Mutating a nanobody against an N-acetyltransferase domain-containing protein

Target sequence: MTLRLAEVTAADFDAAIDLKVHPAQEHLVAPVVKSLAEAFVYPGIAWPRLIFDGDRLVGFLMAFLDIDFAGDGTGTDIRSGLWRLNIAAGEQGRGYGRFAVEAVAAEIRRRGGNRLTATWHSGEDGPERFYLRLGFRLTGEMSGDQVVGELALD

Starting nanobody (VHH): QVQLQESGGGLVQAGGSLRLSCAASGSTSGIFSMGWYRQAPGKQRELVAHSNIFGKTKYADSVKGRFTISRDNAKNTVYLQMNSLKPEDTAVYYCNAYIIYSPSTSENYWGQGTQVTVSS

Structure prediction before any mutation:
Amino acid sequence: MTLRLAEVTAADFDAAIDLKVHPAQEHLVAPVVKSLAEAFVYPGIAWPRLIFDGDRLVGFLMAFLDIDFAGDGTGTDIRSGLWRLNIAAGEQGRGYGRFAVEAVAAEIRRRGGNRLTATWHSGEDGPERFYLRLGFRLTGEMSGDQVVGELALD
Amino acid sequence: QVQLQESGGGLVQAGGSLRLSCAASGSTSGIFSMGWYRQAPGKQRELVAHSNIFGKTKYADSVKGRFTISRDNAKNTVYLQMNSLKPEDTAVYYCNAYIIYSPSTSENYWGQGTQVTVSS
Repeated sequence: MTLRLAEVTAADFDAAIDLKVHPAQEHLVAPVVKSLAEAFVYPGIAWPRLIFDGDRLVGFLMAFLDIDFAGDGTGTDIRSGLWRLNIAAGEQGRGYGRFAVEAVAAEIRRRGGNRLTATWHSGEDGPERFYLRLGFRLTGEMSGDQVVGELALD
Repeated sequence: QVQLQESGGGLVQAGGSLRLSCAASGSTSGIFSMGWYRQAPGKQRELVAHSNIFGKTKYADSVKGRFTISRDNAKNTVYLQMNSLKPEDTAVYYCNAYIIYSPSTSENYWGQGTQVTVSS
């Protein structure tokens, strides 16, 4: 198992946009093509990466890194976090989601950060169990209709 | 370049309601957050409410439970519903857009302001 992140390139583009999550999860995360369009219109914010196991494309993530999350220019609430996580149908339960979170955490640490933010729908068919098992804790904040969770790093 | 146009201000009696609107136009790519600040005579401009692209909102303590911010992304418009208005809410209300161009480059844009006057 040789897990790695890669930038999206012309060589990988068609495979990336064809990556499908399990049908039951389609309402929980945007398709890769939408996330890449978001990366195009939010270039200072979005950090998209493919997830490979050797040569096999198994997933996609999009993070945001060192963003003024309050959005007021004061720098008082700088956050990094996980914006999108798409694991290919049939590849789930193999530790790829954990790898994705750990890879984003490693990049945050490399930049001197100490926390990883994520948001999710708290419903019973959502991803809450996944995040809680990885050590995320709810902050009590809301982001639209989603709860905000945080993973302490170190 | 981004232009912000506020509307909806005016004179209202205490306990009343107003809805402010702000439309963004021009080069609106990269708008991370939009929101409202206010400035009363002799005071510093203060945050009233923000909403970022993730839907995270922030309110000043003085308006929590009375004011609600919302966005219409298709129209690049942000709204402020102001209920249970008090004379202390009297101020010029400014629309703000915060744009992130790159990890190291960002900018705030401001509207011209709209007067809200709450009479007792």

The site consisted mostly of target loops, around Y42 to I45, I67 to D72 and E141 to G144, with V41 from a helix and the aromatic F64 and W83 from strands. The nanobody reached it with all three CDRs. Numbering is sequential along each chain and follows no antibody scheme. Every structure and binding verdict here came from computation, and none was measured. Each candidate was made from the best design so far, called the reference, and compared with it.

N108→D, in CDR3, gave a much poorer predicted binder. The asparagine had only grazed target D72 and G73, and the aspartate version had no reliable docked position. A negative charge near target D72 may have been repelled.

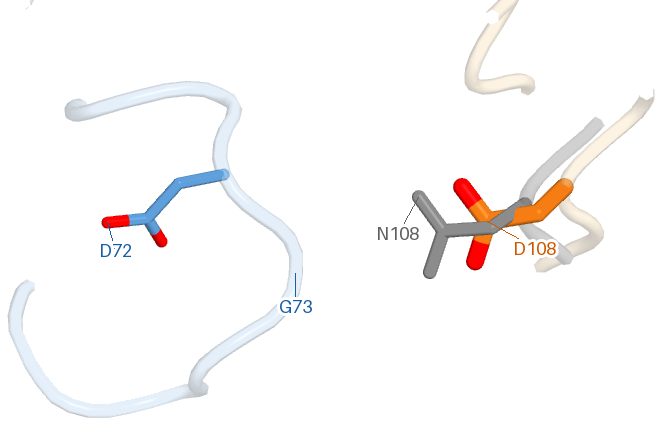
N108→D near target D72 and G73, with the old side chain gray, the new one orange and target residues blue, as in all close-ups. Dashes in these pictures mark polar contacts in a single prediction; the text counts only contacts that most of the models share.

With F54→V in CDR2, the modelled interaction got far weaker. The phenylalanine had nestled among target F64, F69 and W83, with its backbone hydrogen-bonded to target S143. No convincing complex emerged with valine, which was probably too small to fill that aromatic pocket.

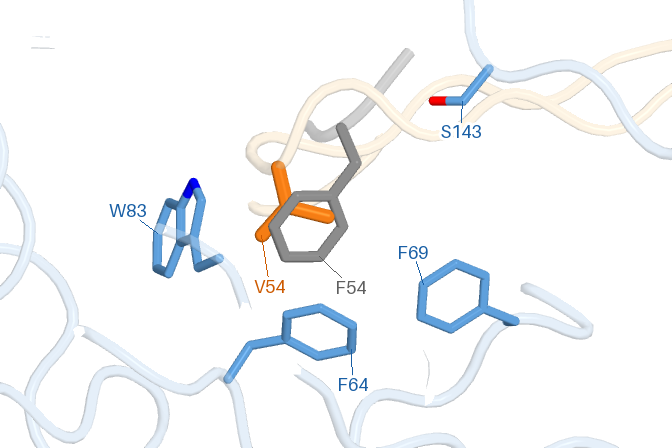
F54→V with target F64, F69, W83 and S143.

S29→I, in CDR1, made the nanobody much less likely to bind, by the model. Serine had only brushed target V41, and the mutant could not be placed with confidence. So faint a contact did not explain the loss, though a branched side chain may have disturbed the loop.

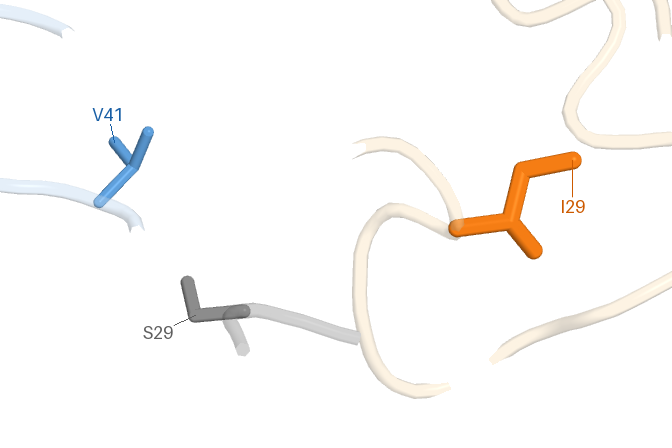
S29→I beside target V41, with the variant overlaid on the earlier design's pose.

F54→Y produced a far poorer predicted binder. It added just a hydroxyl to the ring held by target F64, F69 and W83, yet the binding geometry became uncertain. Together with the valine result, this suggested a snug, nonpolar pocket that needed the ring and had no place for a polar tip.

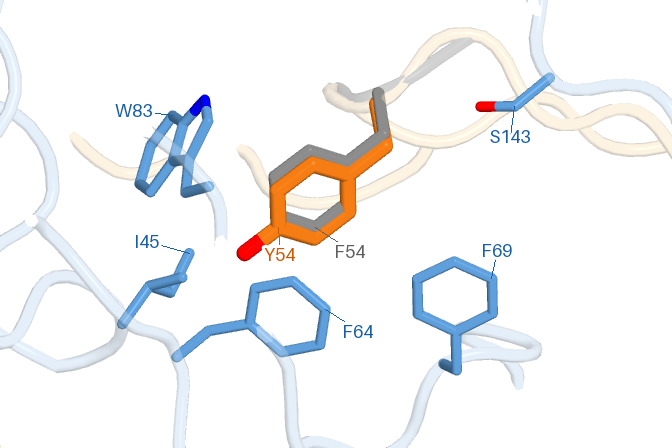
F54→Y among target I45, F64, F69, W83 and S143, with the variant superimposed on the earlier design's pose.

The CDR2 mutation I53→R weakened the modelled interaction greatly. Isoleucine had rested against target Y42, I45 and W83, whereas arginine yielded no dependable pose. A long, charged side chain was presumably a poor match for that greasy surface.

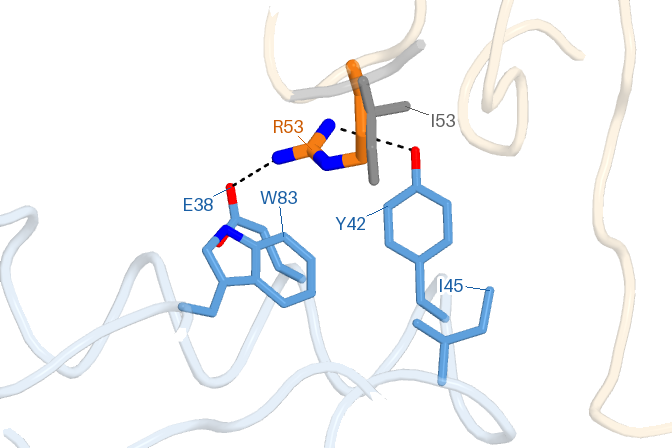
I53→R with target E38, Y42, I45 and W83.

P103→S, in CDR3, left predicted binding about the same. Proline and serine each just skimmed target G44, so this position seemed to contribute little. The starting design remained the reference.

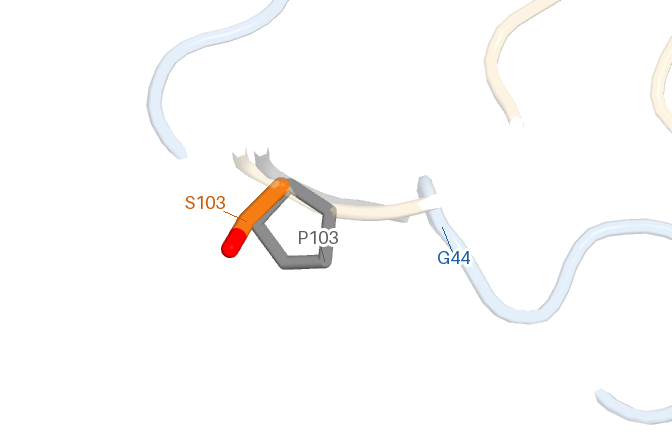
P103→S next to target G44.

The candidate with S33→P in CDR1 was far less likely to bind, by the model. Serine had lain against target G71 and hydrogen-bonded to its backbone, while proline left the docking unresolved. Proline restricts the backbone and has no amide hydrogen, so it may have distorted the end of CDR1.

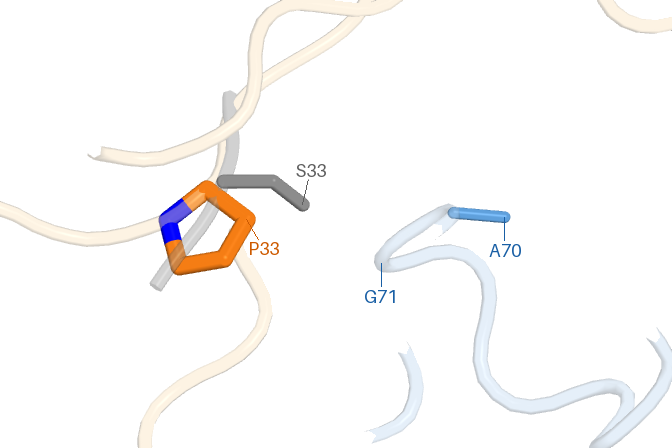
S33→P near target A70 and G71, with the variant laid over the earlier design's pose.

I31→L, also in CDR1, gave a much better predicted binder and became the reference. Both side chains made only glancing contact with target Y42, and binder S33 lost its hydrogen bond to target G71, so the contacts did not account for the gain. Moving the branch point away from the backbone may have helped the loop settle.

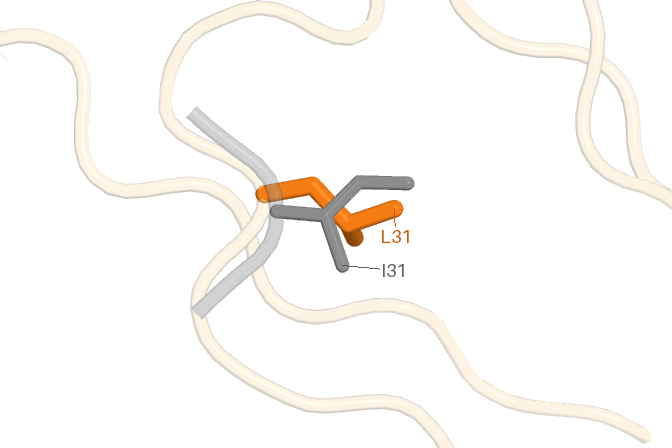
I31→L, with no target residue close enough to be drawn.

With K56→I in CDR2, the modelled interaction got stronger, and the mutation was carried forward. Lysine had formed a salt bridge with target E141 but also sat near the positive target R79. Isoleucine leaned on target S143 and V148 instead, and binder N108 gained a hydrogen bond to the backbone of target G71. Relief of the repulsion and the new contacts plausibly outweighed the lost salt bridge.

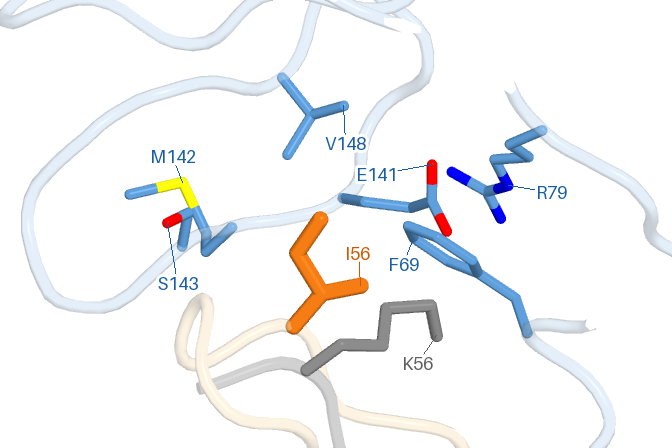
K56→I with target F69, R79, E141, M142, S143 and V148.

S33→I made the nanobody more likely to bind, by the model, and it joined L31 and I56 in the reference. By then the serine had no consistent contact with the target, whereas isoleucine reached the ring of target F69. A nonpolar side chain apparently suited this spot better than an unpartnered hydroxyl.

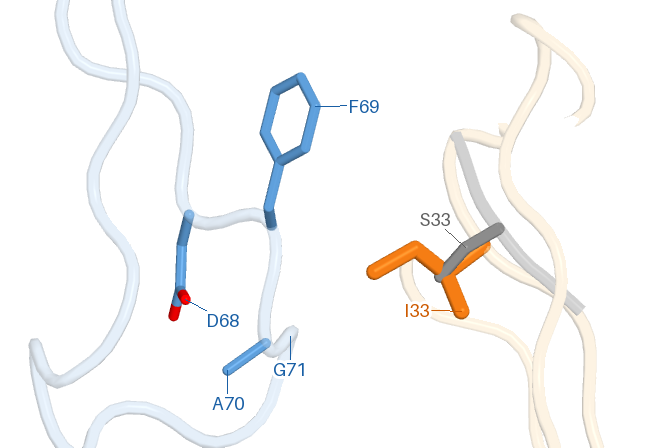
S33→I alongside target D68, F69, A70 and G71.

Predicted binding was essentially unchanged by I33→L, and the reference kept isoleucine. Leucine exchanged the close fit against target F69 for light touches along target D68 to G71. Aliphatic bulk here therefore seemed to matter more than that particular contact.

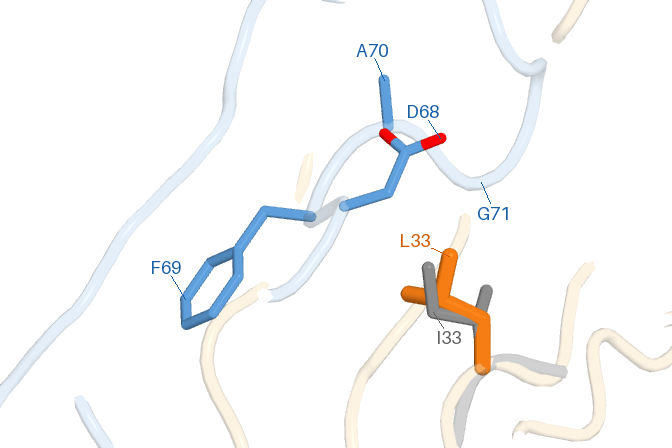
I33→L alongside target D68, F69, A70 and G71.

G30→M, in CDR1, resulted in a much poorer predicted binder. Glycine had made a backbone-to-backbone hydrogen bond with target V41. Methionine lost it and lay against target Y42, which suggested that a side chain here kept the two backbones apart.

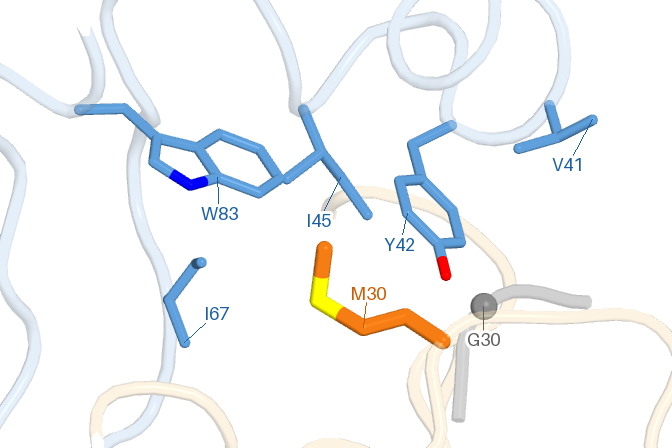
G30→M with target V41, Y42, I45, I67 and W83.

After Y98→S in CDR3, the modelled interaction was far weaker. The tyrosine had covered target D68 and G71, while serine scarcely reached G71. Glycine leaves the target backbone exposed for a flat ring to lie on, and serine was probably too short to replace that contact.

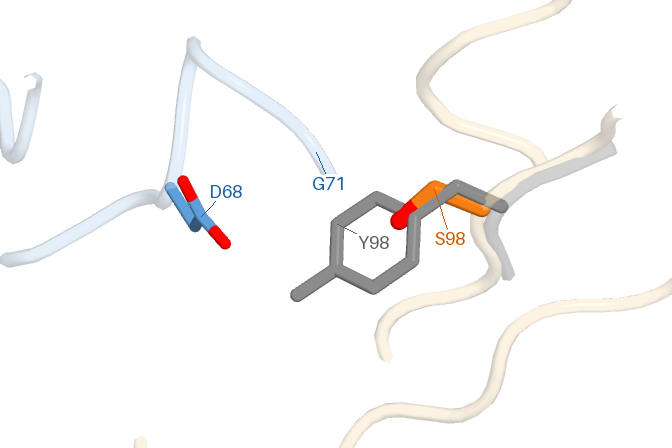
Y98→S with target D68 and G71.

N52→R, in CDR2, left the nanobody much less likely to bind, by the model. In the reference, asparagine had only lightly touched target F69. Arginine pressed against F69, hydrogen-bonded to its backbone and formed salt bridges with target D77 and E141, although it came close to target R79.

The whole nanobody also shifted. Binder L31 gained contact with target Y42 and I45, and binder I33 with target G71, but binder G30 lost its bond to target V41 and binder F32 came away from target I45 and I67. Those losses, perhaps with repulsion from R79, seemed to cost more than the new interactions returned.

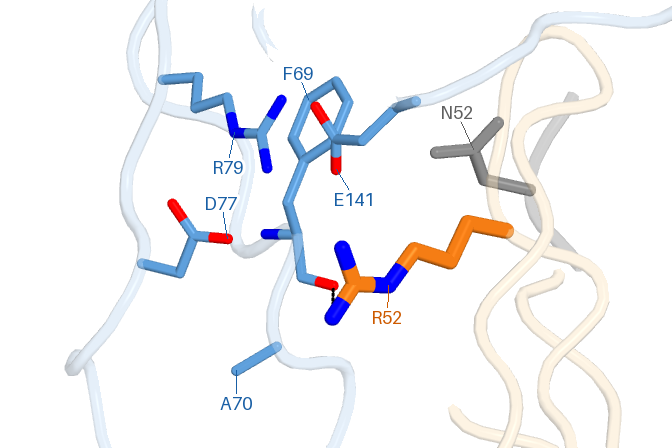
N52→R with target F69, A70, D77, R79 and E141.

G30→V made for a poorer predicted binder. Like methionine, valine met target Y42 and gave up the backbone hydrogen bond with target V41. The penalty was smaller, but both results pointed to a need for glycine's compactness or flexibility.

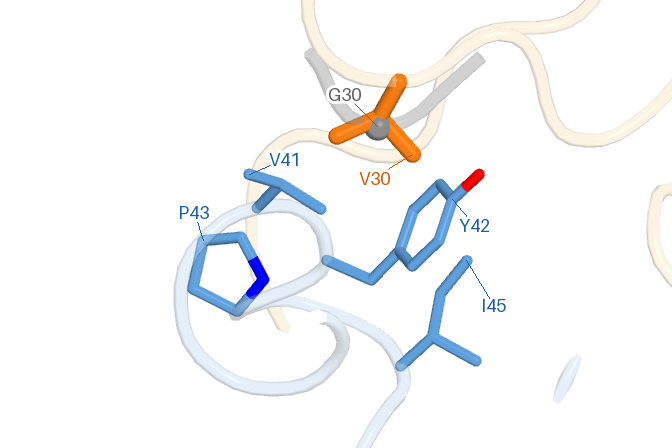
G30→V with target V41, Y42, P43 and I45.

I56→V left the modelled interaction about as strong as before, so isoleucine stayed. Valine kept the contact with target S143 but no longer reached target V148. That implied the V148 contact was dispensable, and that the earlier gain owed more to replacing lysine with a compact, uncharged side chain.

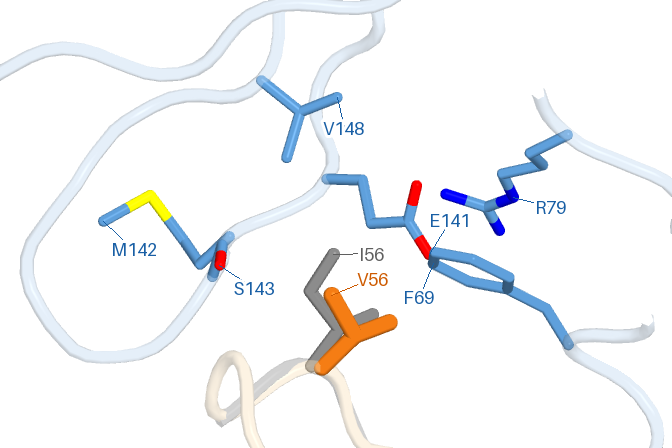
I56→V with target F69, R79, E141, M142, S143 and V148.

The best design overall carried I31→L, S33→I and K56→I. It was a far better predicted binder than the starting nanobody, and its interface was modelled with confidence.

Final sequence: QVQLQESGGGLVQAGGSLRLSCAASGSTSGLFIMGWYRQAPGKQRELVAHSNIFGITKYADSVKGRFTISRDNAKNTVYLQMNSLKPEDTAVYYCNAYIIYSPSTSENYWGQGTQVTVSS

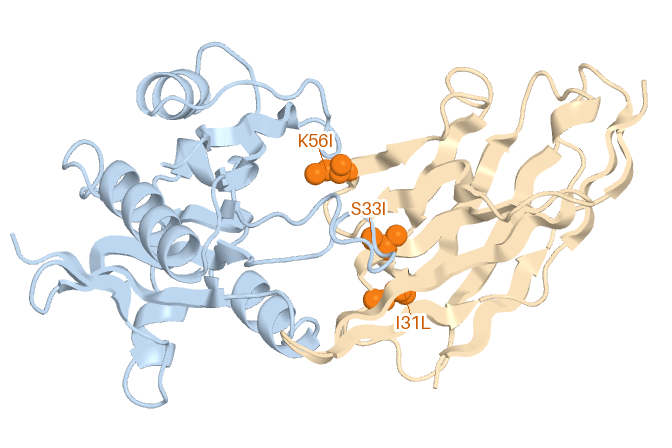
The whole final complex, with the target pale blue, the binder pale orange and the side chains that differ from the start as orange spheres.

For this target, the predictions favored a largely nonpolar binding face. At its center, binder F54 filled the pocket of target F64, F69 and W83, and binder I53 met target Y42 and W83. Binder F32 and I100 both covered target I45 and I67, though neither was mutated. Around them, the predictions favored glycine at binder position 30 for the backbone bond to target V41, tyrosine at 98 over target D68 and G71, and asparagine at 108 by the G71 backbone. They also preferred leucine at binder position 31, isoleucine or leucine at 33, and isoleucine or valine at 56, while 103 accepted proline or serine.

The changes to avoid, by the same predictions, were arginine at binder positions 52 or 53, aspartate at 108, isoleucine at 29, proline at 33, a side chain at 30, shrinking the aromatic residues at 54 or 98, and adding a hydroxyl at 54. Lysine at 56 and arginine at 52 both formed salt bridges near target R79, and in each case the model preferred an uncharged residue.